Scientist: The target is the bacterial TPR repeat-containing protein YrrB: MESFEELVSRGEEALAQGAWHRAEECFRDAVALRPTSAHAHSRLGVALARQGRYEEALASFREALQLDPLYAPAYCNIGTVHGERGELEEAVRAYRKALELDPDYAVAHQNLAAVYKRLGRYEEFVRHMKRATRLAARGPRVAGRPGCLVTLLAAGAFLWWGR

The starting binder is a nanobody: DVQLVESGGGLVHPGGSLRLSCAASGRTDGIRATGWFRQAPGKDREFVAAIIRISGTTYYADSVQGRFTISRDNDKNSVYLQMNSLKPEDTAVYYCAAKARVISGGRDEYQYYWGRGTQVTVSS

Numbering runs sequentially along each chain, with no antibody scheme. Where does the nanobody sit?

Colleague: Structures and effects on binding are all computed, not measured. The site spans helices and loops, mainly the target's D68 to L70 and K97 to D104, with R138 to R141 alongside. It mixes acidic side chains with exposed leucines and prolines. All three of the binder's CDRs reach it, as do framework residues D44 and F47.

Scientist: What does Y112->L in CDR3 do?

Colleague: It is predicted to impair binding severely. Tyrosine hydrogen-bonds to the target's D68 and rests against D68 and L70. Leucine is shorter and has no hydroxyl, and the variant has no reliable placement on the target. The starting design remains the running best.

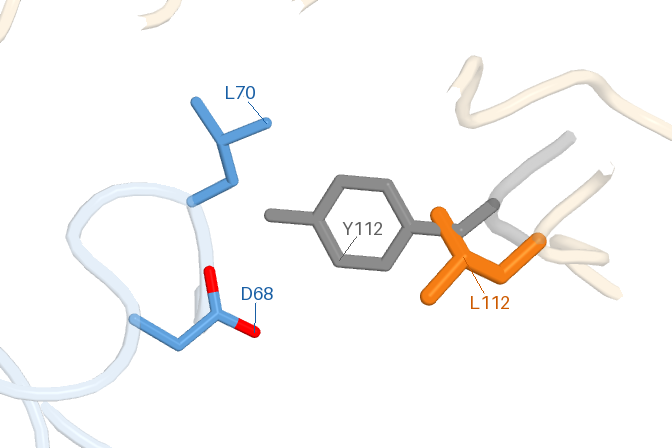
Y112->L beside the target's D68 and L70, with the old side chain gray, the new one orange and target residues blue. These views use one predicted model apiece and draw its polar contacts as dashes; a bond that most other predictions lack is treated as absent in the text.

Scientist: How about D108->Y + Y110->K + Y112->N, all in CDR3?

Colleague: Predicted binding is far weaker. D108 only grazes the target's R141 and V142, but Y110 covers its D102 and P103, and Y112 holds D68 and L70. Losing both rings may explain why no credible complex emerges, though the mutations can't be separated here.

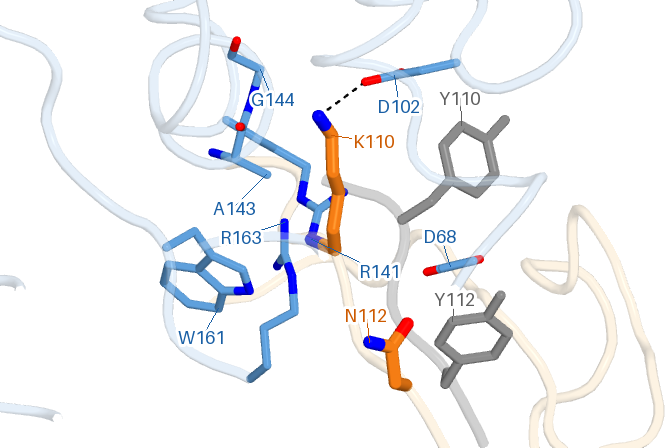
Y110->K + Y112->N, with target residues including D68, D102 and R141.

Scientist: And D108->S alone?

Colleague: That is predicted to improve binding. Serine hydrogen-bonds to the target's D104, plausibly a better partner for a neutral hydroxyl than for another acid. The binder's A33 loses its contact with L70, while its R101 no longer crowds the target's like-charged R138. This becomes the running best.

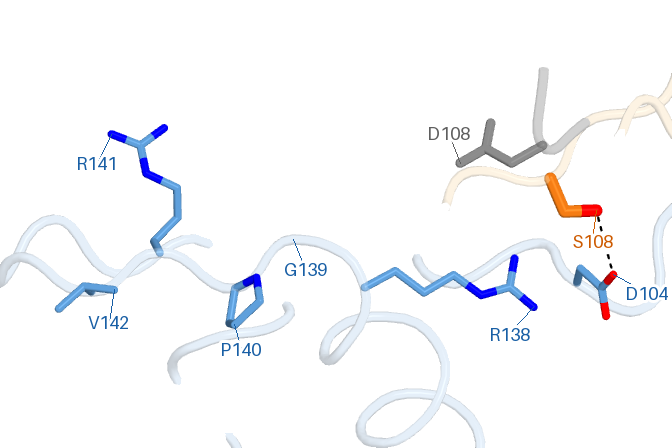
D108->S with the target's D104 and R138 through V142.

Scientist: What happens with Y112->R?

Colleague: Predicted binding is weaker. Arginine forms a salt bridge with the target's D68, replacing tyrosine's hydrogen bond and close fit, so charge seems not to compensate for the ring. The binder's D44 gains a hydrogen bond to the target's T36, but R101 is near R138 again. Y112 stays.

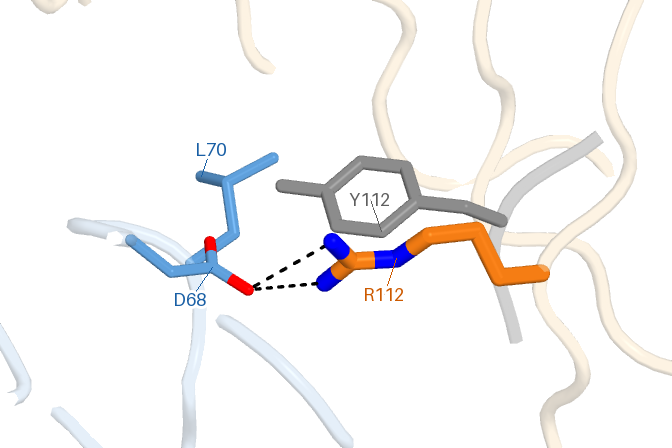
Y112->R beside the target's D68 and L70.

Scientist: What about S55->R + G106->N + Y112->L?

Colleague: The combination is predicted to impair binding greatly, leaving the pose uncertain. S55 in CDR2 normally hydrogen-bonds to the target's E100, and G106 in CDR3 just brushes its R138. Y112->L had a similar effect alone, so we learn little about the other two.

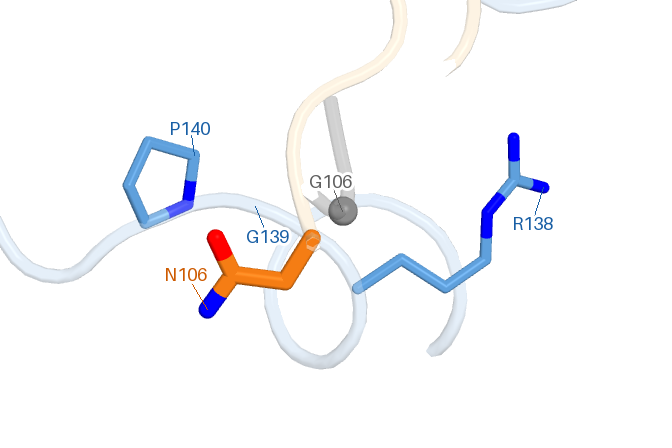
G106->N near the target's R138, G139 and P140.

Scientist: How does R107->D in CDR3 fare?

Colleague: It is predicted to impair binding. Arginine only skims the target's R138, so an acid might seem a natural fit. However, the nanobody shifts, and aspartate meets the target's Y105 and R163, hydrogen-bonding to R163's backbone. The binder's S108 gains a hydrogen bond to the target's D102, and R101 approaches R138. These contacts don't clearly explain the loss. R107 stays.

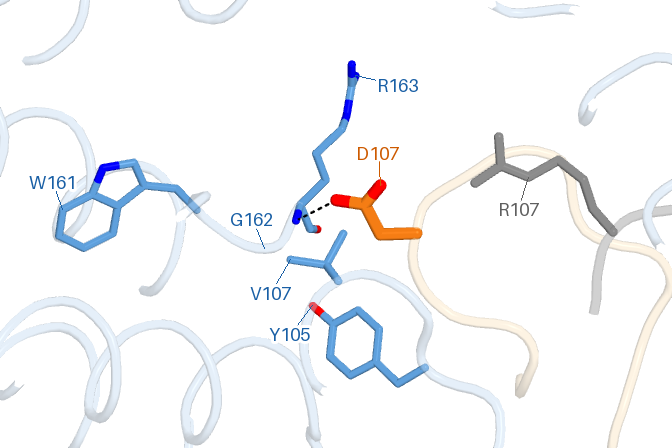
R107->D with target residues including Y105 and R163, the old binder laid onto the new pose.

Scientist: And I52->L + Y59->W in CDR2, together with Y112->R?

Colleague: Predicted binding is much weaker. L52 sits more snugly against the target's E100, and R112 again pairs with D68. W59 still covers the target's P69 and L70 but loses tyrosine's contact and hydrogen bond with K97. That may add to the cost of R112, although neither CDR2 mutation is isolated.

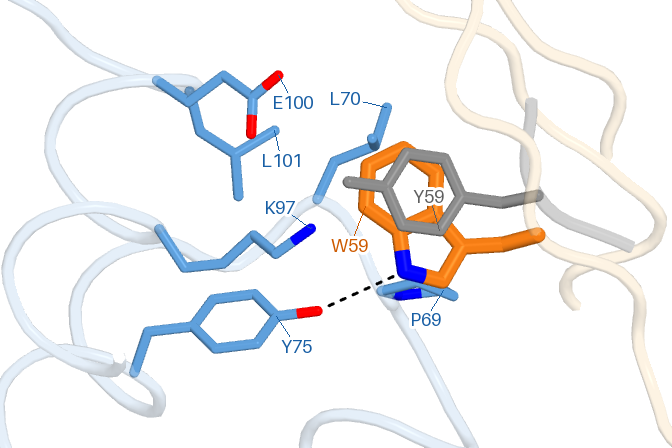
Y59->W among target residues including P69, L70 and K97.

Scientist: What comes of A33->P + Y59->K + Y110->H?

Colleague: A large drop in predicted binding, with no dependable pose. A33 in CDR1 lies lightly against the target's L70, and proline could distort that loop. Lysine removes Y59's ring and puts a positive charge near the target's K97, while histidine offers less surface to D102 and P103. Any of these could contribute, and none is kept.

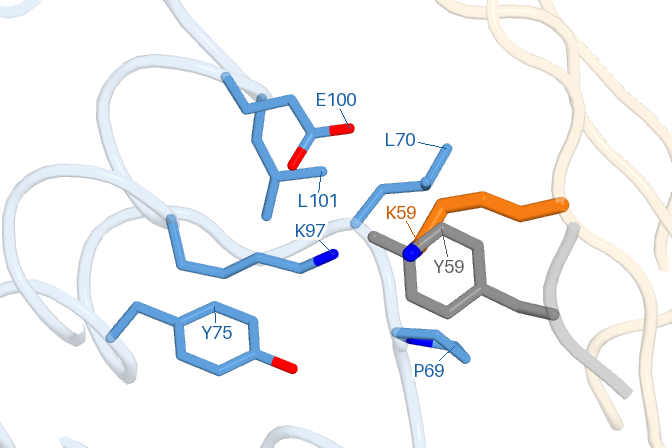
Y59->K with target residues including P69, L70 and K97.

Scientist: What about K99->L + V102->S + E109->S in CDR3?

Colleague: Together they are predicted to improve binding. K99 gives up a salt bridge to the target's D68 and a hydrogen bond to L70's backbone, and leucine nestles against the target's L101 instead. Binder positions 102 and 109 make no lasting contact before or after. Elsewhere, A33 regains L70 and D44 hydrogen-bonds to T36. Pairing leucines may be better than burying a charge, but the credit belongs to the set. All three enter the running best.

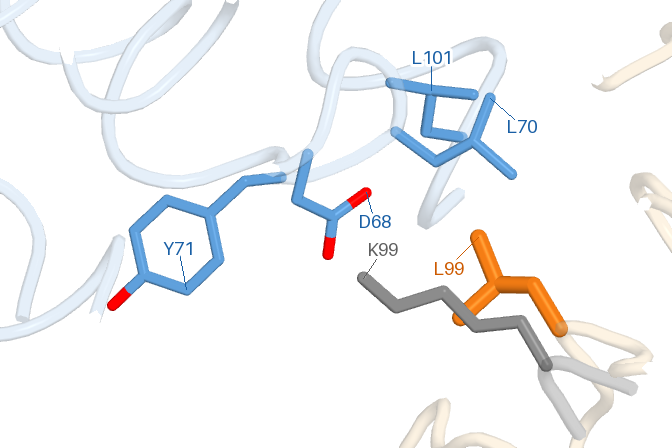
K99->L among the target's D68, L70, Y71 and L101.

Scientist: Does S108->T change anything?

Colleague: Predicted binding is about the same. Threonine keeps a hydroxyl but only grazes the target's D104, so serine's hydrogen bond seems dispensable. Perhaps removing the aspartate is what counts at this position. S108 stays.

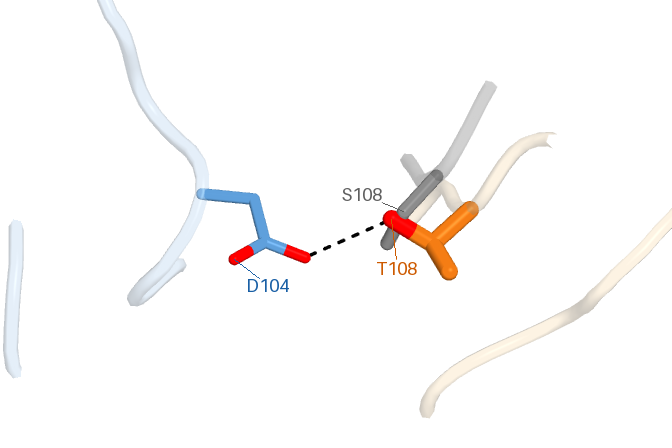
S108->T beside the target's D104.

Scientist: How about Y112->M?

Colleague: It is predicted to impair binding. Methionine keeps the hydrophobic contact with the target's L70 but loses D68, and the binder's Y59 also slips off L70. It appears to do only part of tyrosine's job.

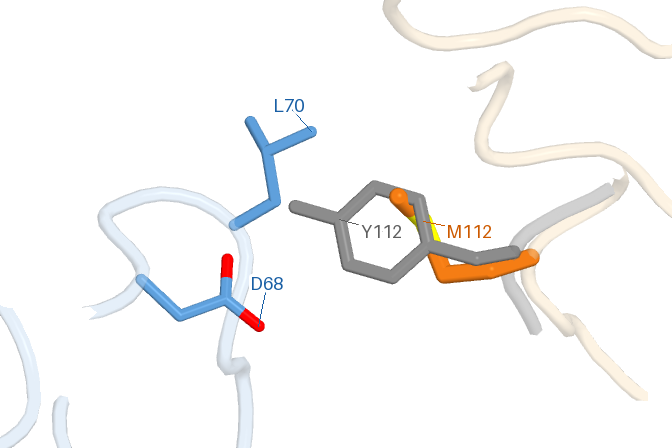
Y112->M next to the target's D68 and L70.

Scientist: And Y112->G?

Colleague: Predicted binding is far weaker. Glycine leaves no side chain to meet the target's D68 or L70, and the nanobody finds no convincing position.

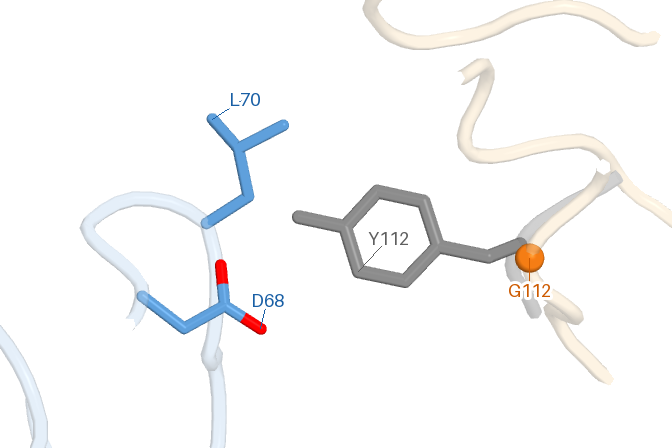
Y112->G with the target's D68 and L70.

Scientist: What does R32->Y + L99->Y + R107->F do?

Colleague: It is predicted to impair binding sharply. R32 in CDR1 hydrogen-bonds to the backbone of the target's E100 and touches P103, L99 meets the target's L101, and R107 has no stable partner. The new rings may be too bulky, but without a trustworthy pose that is a guess.

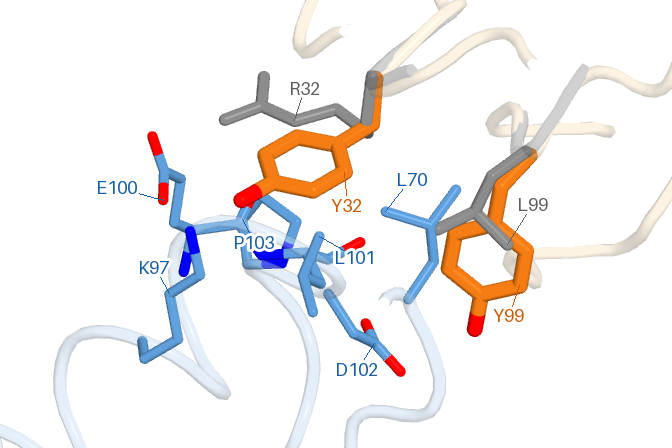
R32->Y + L99->Y near target residues including E100, L101 and P103, the variant laid onto the earlier design's pose.

Scientist: What about Y112->N by itself?

Colleague: Predicted binding is much weaker. Asparagine can form hydrogen bonds, yet it holds neither D68 nor L70 on the target, probably because it is too short. The binder's R32 also loses its bond to E100, and Y110 its contact with D104. The running best is unchanged.

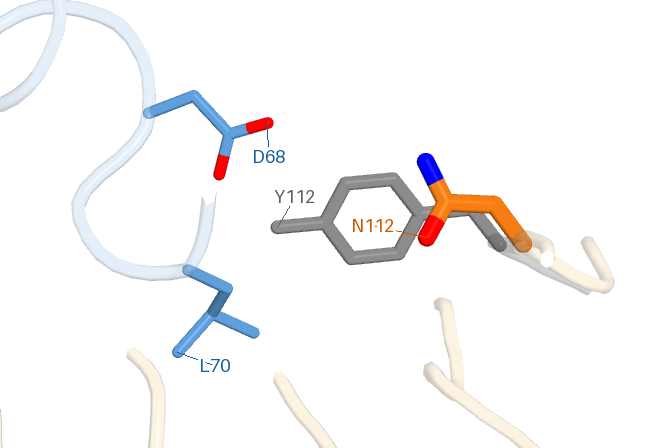
Y112->N near the target's D68 and L70.

Scientist: How does R32->T in CDR1 fare?

Colleague: Predicted binding is stronger. Threonine keeps the contact with the target's P103, moves the backbone hydrogen bond from E100 to L101, and also leans on L101. A compact side chain with a hydroxyl and a methyl seems to suit this spot better than a long, flexible one. T32 joins the running best.

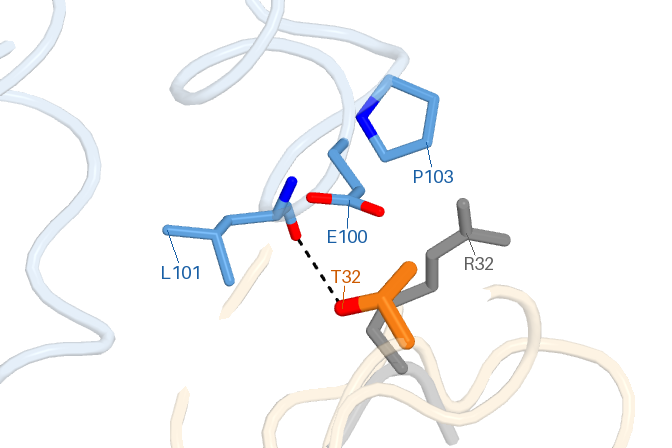
R32->T with the target's E100, L101 and P103.

Scientist: And Y110->G?

Colleague: Predicted binding is essentially unchanged. The ring's contacts with the target's D102, P103 and D104 vanish, and the pose shifts. The binder's R101 settles onto P103 and away from R138, and its S102 makes a backbone hydrogen bond to D102. Meanwhile R107 lets go of the target's R141, and S108 of D104. Gains and losses may cancel. Y110 stays.

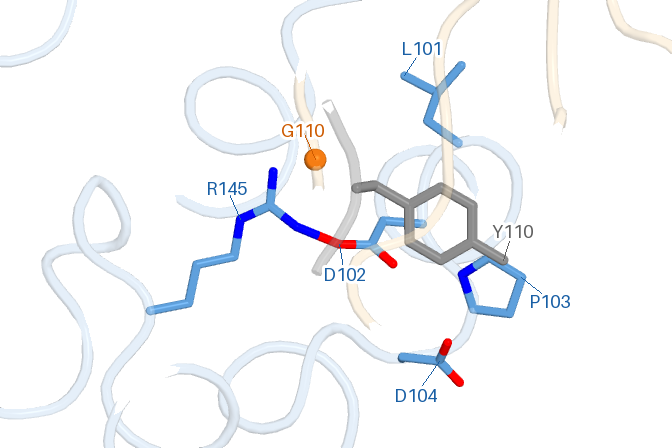
Y110->G with target residues including D102, P103 and D104.

Scientist: What about T57->V in CDR2?

Colleague: It makes no appreciable difference to predicted binding. Threonine hardly reaches the target's K97, and the similarly sized valine makes no persistent contact, suggesting the hydroxyl contributes little. T57 stays.

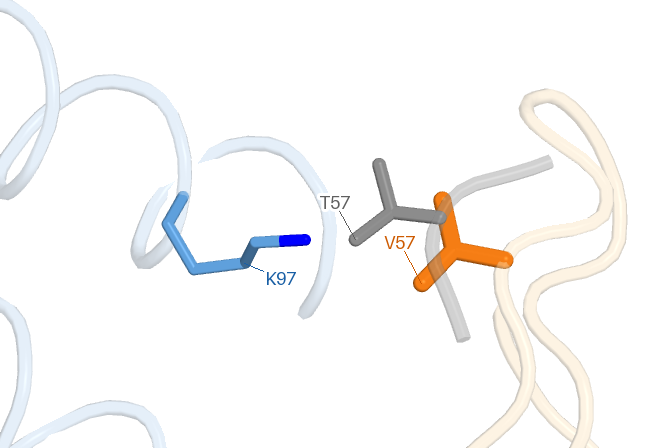
T57->V near the target's K97.

Scientist: Which design comes out best overall?

Colleague: The one carrying R32->T + K99->L + V102->S + D108->S + E109->S. Its modelled interface is confident, and predicted binding is far stronger than at the start. Its sequence is: DVQLVESGGGLVHPGGSLRLSCAASGRTDGITATGWFRQAPGKDREFVAAIIRISGTTYYADSVQGRFTISRDNDKNSVYLQMNSLKPEDTAVYYCAALARSISGGRSSYQYYWGRGTQVTVSS

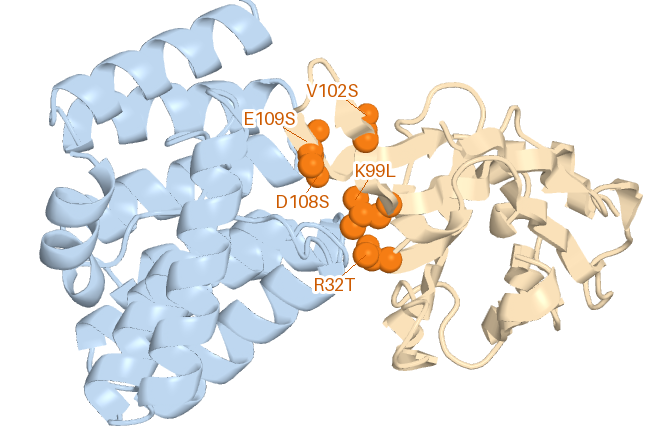
The whole final complex, with the target pale blue, the binder pale orange and side chains that differ from the start as orange spheres.

Scientist: So what does this target want from a binder?

Colleague: Most clearly, the predictions favor tyrosine at binder position 112, where it can both hydrogen-bond to the target's D68 and cover L70. Arginine and methionine fall short, and leucine, asparagine and glycine fall much further. The binder's A33, F47, A50 and Y59 complete the nonpolar cover over P69 and L70. Y59 also hydrogen-bonds to the target's K97 and looks worth keeping, though it is only changed in combinations.

Around the target's L101 and P103, the predictions favor compact threonine at 32 and leucine at 99, the latter supported only together with serines at 102 and 109. Near the target's D104, they favor a small neutral residue, serine or threonine, at 108. The binder's S55 hydrogen-bonds to E100 and its R101 forms a salt bridge with D104, though neither is tested alone. Positions 57 and 110 tolerate the substitutions tried.

The things to avoid are replacing Y112, placing aspartate at 107 or 108, and assuming that a new salt bridge will make up for a well-fitted ring.